Mutating a nanobody against a VgrG/Pvc8 family protein

The target is a contractile injection system protein of the VgrG/Pvc8 family from Pseudostreptobacillus hongkongensis.

Target sequence: MLNKNIFVILNGLELKGLEILELEIRAKYNMRTNLLGIFEIESNEFKKLENNLCQKNVKFEIKNKEQNIFQGIIKEVICENLSDTRVVLRLEAIDSTYVLDEECKNRIYQDTNISYKTIVEDILKNRGINYHISKSFDKKIDKIFYQNETDWKFLVRISSYIGEPIFITTEGVILFGSDNIYNVESVKENVI

Starting nanobody, numbered sequentially along the chain: QVQLAETGGGLVQPGGARTLSCAASESILKFNTMGWYRQAPGKPRELVAEIRSKGKTEYGDSLKGRFTISRDNAANTVNLQMNNLAPEDTALYYCNAIKITWRGNINYWGQGTQVTVSS

All structures and outcomes here come from a structural model, so they are plausible predictions that no measurement has checked.

The first mutant combines Ile98Val, Ile100Leu and Asn105Arg in the nanobody's CDR3, and by the model it is far less likely to bind than the starting design. Originally, Ile98 rests on the target's Leu82, Ile100 lies against Leu21, Leu82 and Val88, and Asn105 hydrogen bonds to Glu80, Asn81 and Arg90. The mutant cannot be placed reliably on the target. Reshaping the hydrophobic pair could spoil the fit, as could bringing an arginine near the target's Arg90, but these effects cannot be separated.

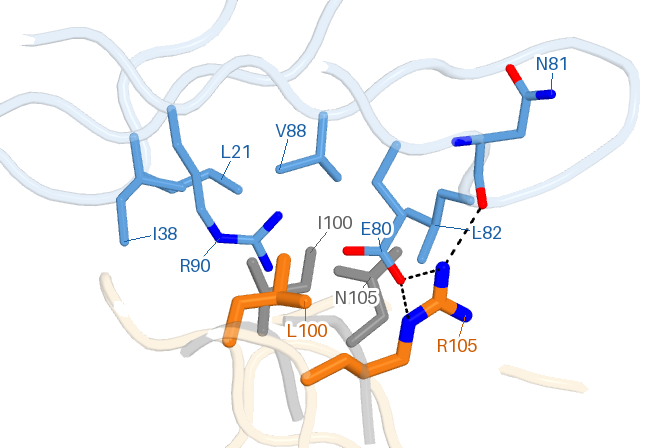
Ile100Leu and Asn105Arg near the target's Leu21, Glu80, Leu82, Val88 and Arg90, with old side chains in gray, new ones in orange and target residues in blue. Here and below, any dashes link polar atoms that lie close in one sampled model; only those that persist from model to model count as bonds in the text.

With Lys54Arg in CDR2 and Ile98Arg and Asn105Thr in CDR3, computed binding stays about level. Arg54 keeps the lysine's salt bridge to the target's Glu19 and also reaches Ile192. Arg98 lies on Leu82 as the isoleucine did, and Thr105 preserves the hydrogen bonds to Glu80 and Arg90. Nearby, the nanobody's Trp102 trades the target's Glu22 and Gly37 for Arg90 and Leu91. The mutations could each be neutral or could cancel out, and the starting design remains the running best.

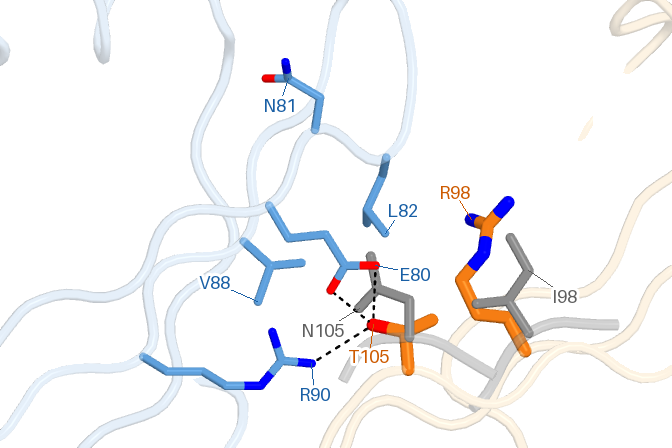
Asn105Thr and Ile98Arg with the target's Glu80, Asn81, Leu82, Val88 and Arg90.

Lys54Arg alone is predicted to be tolerated, with no real gain. Both side chains lie against the target's Glu19 and form a salt bridge with it, so one long, positive residue appears to serve as well as the other.

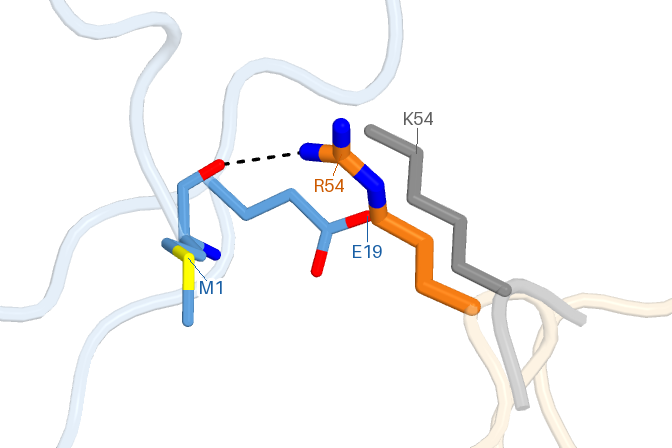
Lys54Arg beside the target's Met1 and Glu19.

Asn105Thr alone raises computed binding and becomes the running best. The threonine gives up the asparagine's hydrogen bond to the target's Asn81 backbone, but still bonds to Glu80 and Arg90 and now sits against Leu82. Its neighbors adjust: the nanobody's Ile98 and Ile100 ease away from Leu82, while Trp102 loses its hydrogen bond to Glu22 and settles against Arg90 and Leu91. Threonine probably suits this spot because it offers a hydroxyl to the charged residues and a methyl group to the leucine.

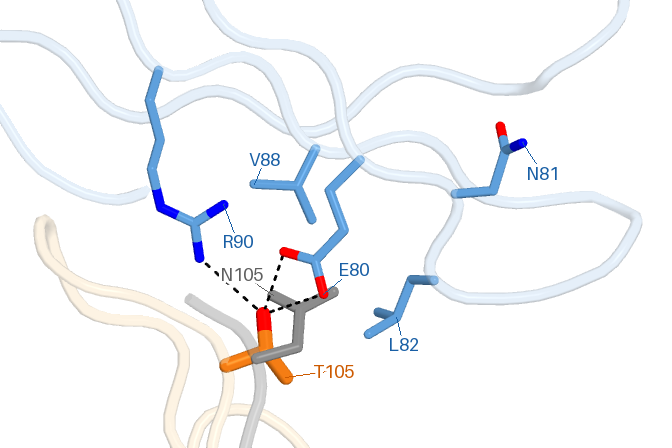
Asn105Thr among the target's Glu80, Asn81, Leu82, Val88 and Arg90.

Adding Lys54Arg, Ile98Arg and Trp102Arg to this Thr105 design is predicted to be damaging. Trp102 had covered the target's Leu36, Ile38, Arg90 and Leu91, with a backbone hydrogen bond to Arg90. Of these, Arg102 keeps only Ile38, instead forming salt bridges with Glu22 and Glu24 close to the like-charged Arg26. Arg54 still pairs with Glu19, and Arg98 meets Leu82 but brings positive charge near Arg86. The nanobody's Thr33, in CDR1, loses a hydrogen bond to Arg86, and Thr105 leaves Leu82. The new salt bridges may be poor compensation for the tryptophan's broad surface, though Arg98 could also contribute to the decline.

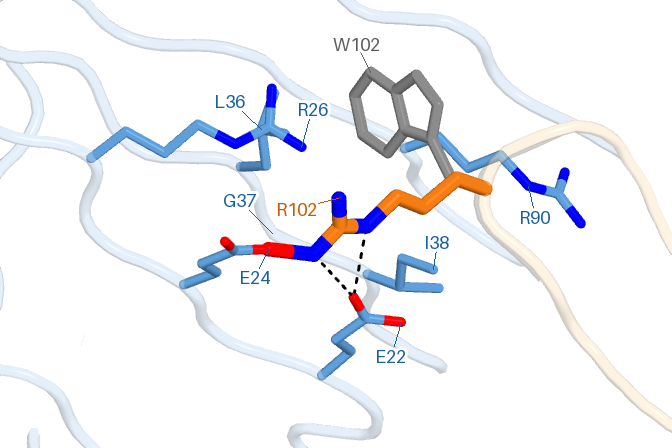
Trp102Arg with the target's Glu22, Glu24, Arg26, Leu36, Ile38 and Arg90.

Lys54Arg by itself, now on the Thr105 background, leaves predicted binding essentially unchanged. The salt bridge to the target's Glu19 persists, and the arginine's closer packing against that residue brings no evident benefit.

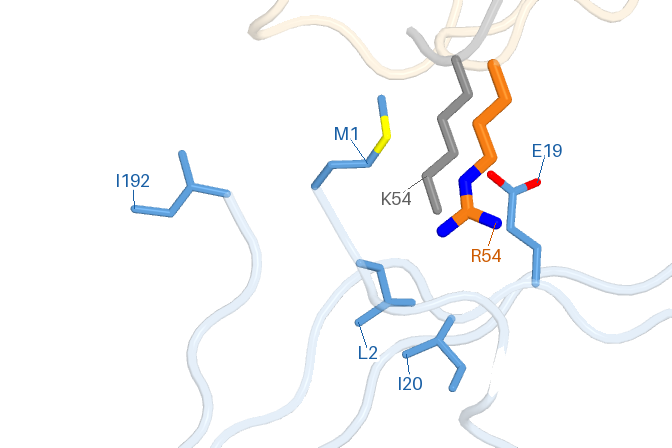
Lys54Arg near the target's Met1, Glu19, Ile20 and Ile192.

A mutant carrying Glu50Arg and Arg52Ile in CDR2, along with Ile98Val, is much less likely to bind, by the model. The nanobody's Glu50 had formed a salt bridge with the target's Arg86, and Arg52 another with Glu40. Both disappear, leaving Arg50 hydrogen bonded to Ser83 and Ile52 resting on Arg86. The nanobody's Ser53 picks up a hydrogen bond to Glu40, but Thr105 comes off Leu82. Val98 only grazes Leu82, like the isoleucine before it, so the broken charge pairs are the more plausible cause.

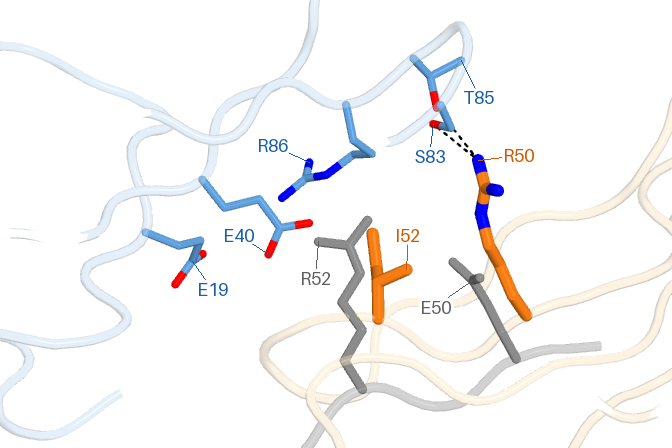
Arg52Ile and Glu50Arg facing the target's Glu19, Glu40, Ser83, Thr85 and Arg86.

Lys54Gln, Ile98Leu and Thr105Leu together send computed binding sharply down. The model finds no dependable placement, so there are no new contacts to read. Chemically, glutamine lacks the charge that paired with the target's Glu19, and leucine at 105 lacks the hydroxyl that engaged Glu80 and Arg90. Ile98 had only brushed Leu82, but no single mutation can be assigned the loss.

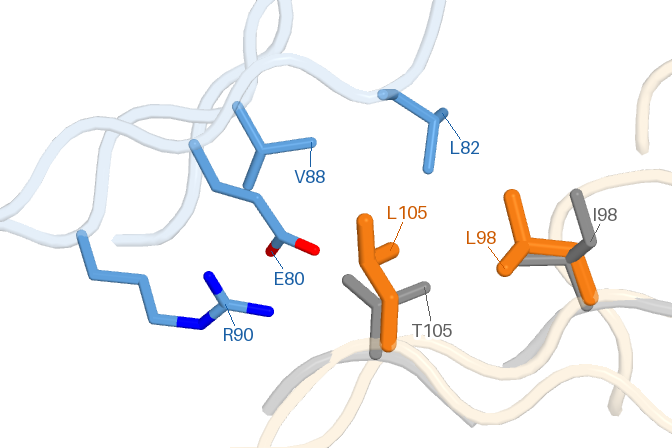
Thr105Leu and Ile98Leu, with the mutant laid onto the earlier design's pose, near the target's Glu80, Leu82, Val88 and Arg90.

The combination of Thr33Asp, Lys54Arg and Trp102Leu is predicted to be severely damaging. The nanobody shifts to a different pose, where neither Asp33 nor Leu102 holds a stable contact and Arg54 just skims the target's Leu21. The earlier links from these positions to Arg86, Glu19 and the surface around Leu36 and Ile38 are gone. Leucine may be too small to anchor the loop as tryptophan does, and the displaced pose says little about how Asp33 would behave at the original site.

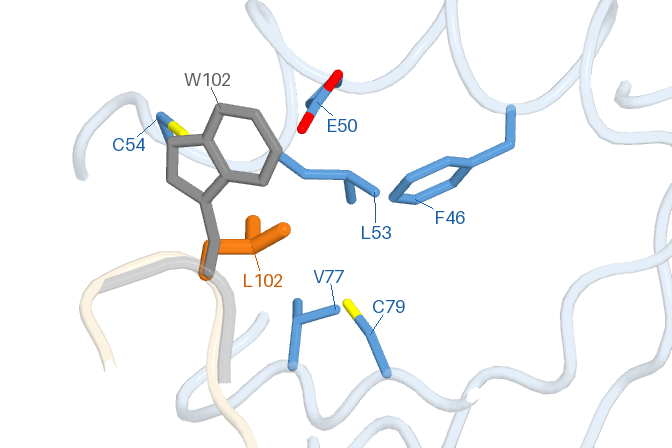
Trp102Leu, with the old binder laid onto the new pose, near the target's own Phe46, Glu50, Leu53, Cys54, Val77 and Cys79.

Ile98Arg on its own lowers computed binding. The arginine lies more fully on the target's Leu82 than the isoleucine did, yet the nanobody's Thr33 loses its hydrogen bond to Arg86. That lost bond may outweigh the extra packing, perhaps because the added positive charge disturbs the surroundings of Arg86.

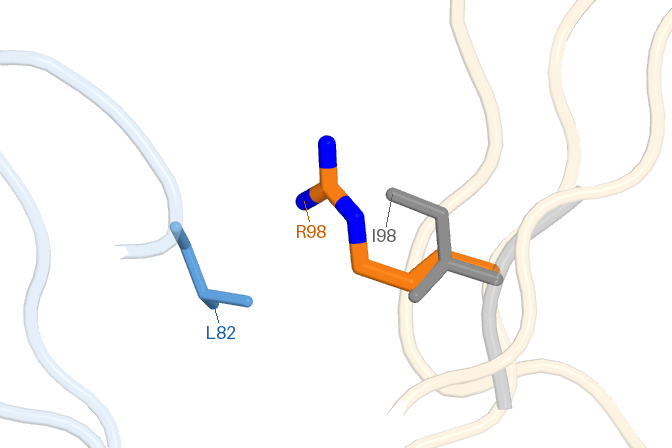
Ile98Arg next to the target's Leu82.

When Thr33Asp, Lys54Arg and Ile98Arg are made together, the model finds the nanobody more likely to bind, and all three carry forward into a new running best. Asp33 replaces the threonine's hydrogen bond to the target's Arg86 with a salt bridge. Arg98 lies on Leu82, close to Arg86, while Arg54 gives up its salt bridge and only lightly touches Glu19 and Ile20. In this design the nanobody's Arg52 pairs with Glu19 as well as Glu40, and Trp102 extends to Glu92. Since Lys54Arg alone was neutral and Ile98Arg alone unfavorable, a reasonable inference is that Asp33 helps, possibly by offsetting the neighboring positive charges. It is never tested alone, however, so the gain belongs to the combination.

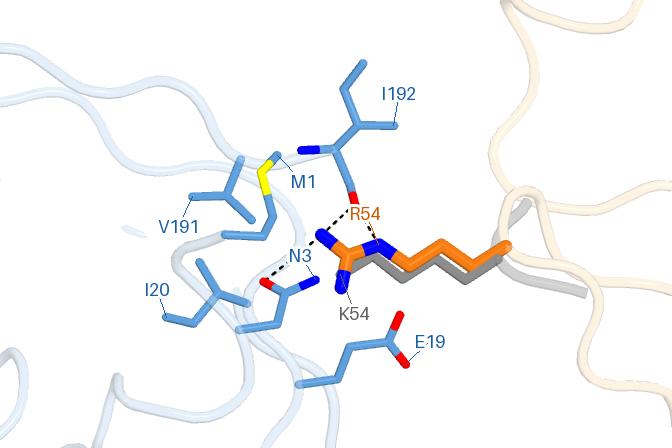
Lys54Arg near the target's Asn3, Glu19, Ile20 and Ile192.

Computed binding falls steeply when Asp33Trp, Arg52Trp and Trp102Phe are introduced into this design. No convincing complex emerges. Tryptophans at 33 and 52 cannot make the salt bridges to the target's Arg86, Glu19 and Glu40, and they add considerable bulk. Phenylalanine at 102 offers a smaller ring to the surface around Leu36, Ile38 and Leu91. Any of these could matter, so whether phenylalanine alone would do remains open.

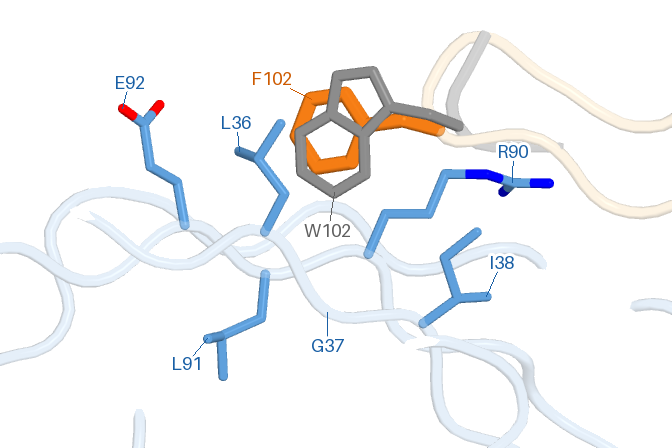
Trp102Phe with the target's Leu36, Gly37, Ile38, Arg90, Leu91 and Glu92.

The single mutation Thr105Val is predicted to be damaging. Valine has nearly the shape of threonine, with a methyl in place of the hydroxyl. It still sits on the target's Leu82 but cannot hydrogen bond to Glu80 or Arg90, and the nanobody's Arg98 also slips off Leu82. This close comparison suggests that the hydroxyl contributes something that shape alone cannot supply.

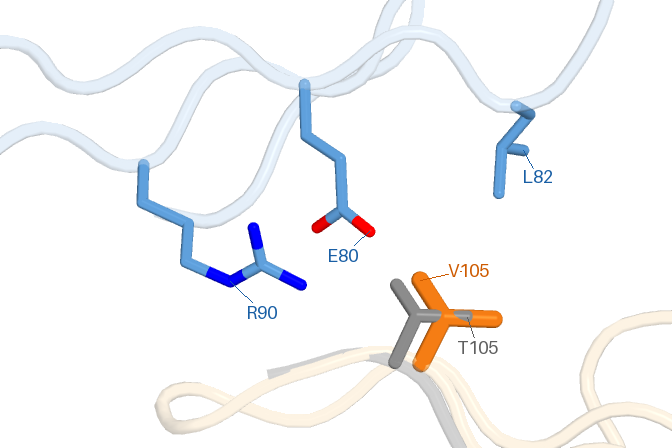
Thr105Val beside the target's Glu80, Leu82 and Arg90.

Asp33Glu, Arg54Asn and Thr101Gly make a mutant that the model considers far less likely to bind. The mutated positions explain little of this: Glu33 keeps the salt bridge to the target's Arg86, Asn54 hydrogen bonds to Glu19, and Gly101 retains the backbone hydrogen bond to Arg90. The losses lie elsewhere in the nanobody, where Arg52 parts from Glu19, Arg98 from Leu82, and the Trp102 backbone from Arg90. Glycine might loosen CDR3, or the longer glutamate might nudge its neighbors, but both ideas are conjecture.

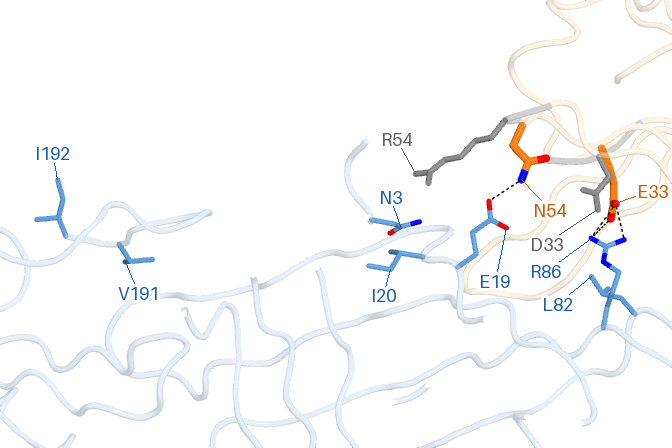
Arg54Asn and Asp33Glu with the target's Glu19, Ile20, Leu82 and Arg86.

Gly104Phe, a lone mutation in CDR3, is predicted to be highly damaging. The glycine makes only a glancing contact with the target's Arg90, yet with phenylalanine the model cannot settle on a pose. There may be no room for a ring here, or the loop may need a backbone conformation that glycine adopts easily. A residue can evidently matter while making very little contact.

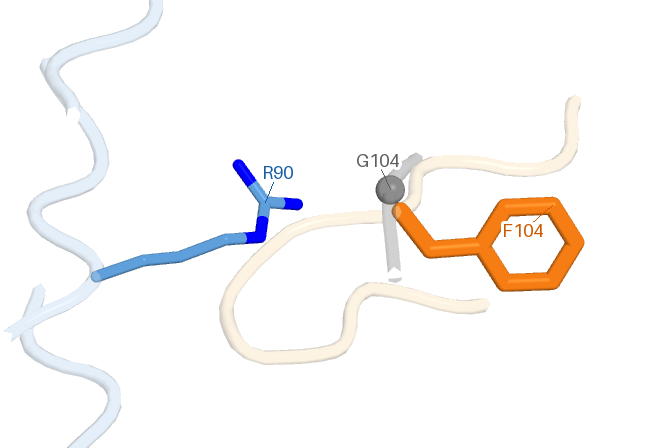
Gly104Phe, with the mutant laid onto the earlier design's pose, beside the target's Arg90.

With Asn32Gly in CDR1, Glu50Leu and Arg98Tyr, computed binding drops a long way. Before mutation, Asn32 brushes the target's Leu21, Glu50 pairs with Arg86, and Arg98 rests on Leu82. The mutant has no trustworthy pose to compare. Removing an acidic partner of Arg86 is a plausible cause, as with Glu50Arg, though both mutations at 50 came with others.

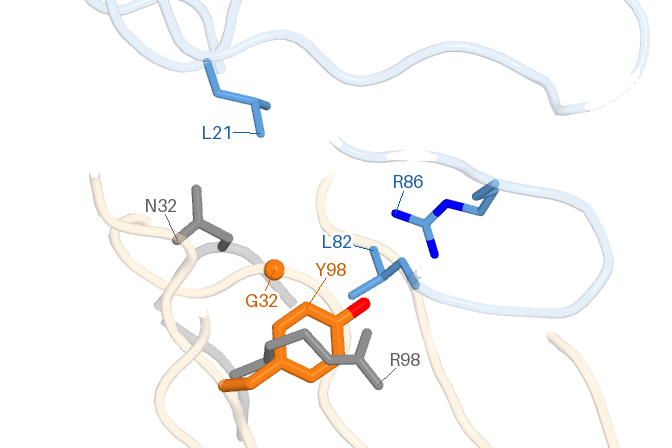
Arg98Tyr and Asn32Gly near the target's Leu21, Leu82 and Arg86.

The best design overall carries Thr33Asp, Lys54Arg, Ile98Arg and Asn105Thr. By the model it is far more likely to bind than the starting nanobody, and its interface is predicted with confidence.

Final sequence: QVQLAETGGGLVQPGGARTLSCAASESILKFNDMGWYRQAPGKPRELVAEIRSRGKTEYGDSLKGRFTISRDNAANTVNLQMNNLAPEDTALYYCNARKITWRGTINYWGQGTQVTVSS

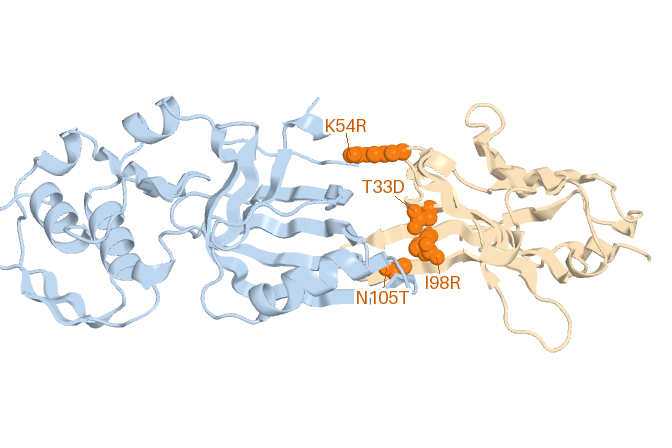
The whole final complex, with the target in pale blue, the nanobody in pale orange and the side chains that differ from the start as orange spheres.

For this target, the predictions favor matched charges from CDR1 and CDR2. The nanobody's Asp33 and Glu50 supply acidic partners for the target's Arg86, while Arg52 supplies a positive one for Glu19 and Glu40. Lysine and arginine serve about equally at 54. Arginine at 98 appears in an improved design only alongside Asp33 and Arg54, and is unfavorable alone.

In CDR3, the predictions favor keeping the hydrophobic Ile100 against the target's Leu21 and Val88, and the large ring of Trp102 over Leu36, Ile38, Arg90, Leu91 and Glu92, with the backbone of 101 and 102 hydrogen bonded to Arg90. Position 105 does best with threonine, which is polar enough for Glu80 and Arg90 and still packs on Leu82. The clearest things to avoid are a bulky residue in place of Gly104 and loss of the hydroxyl at 105. Replacing Trp102 or removing the charges at 50 and 52 also looks unfavorable, although that evidence comes only from combined mutations.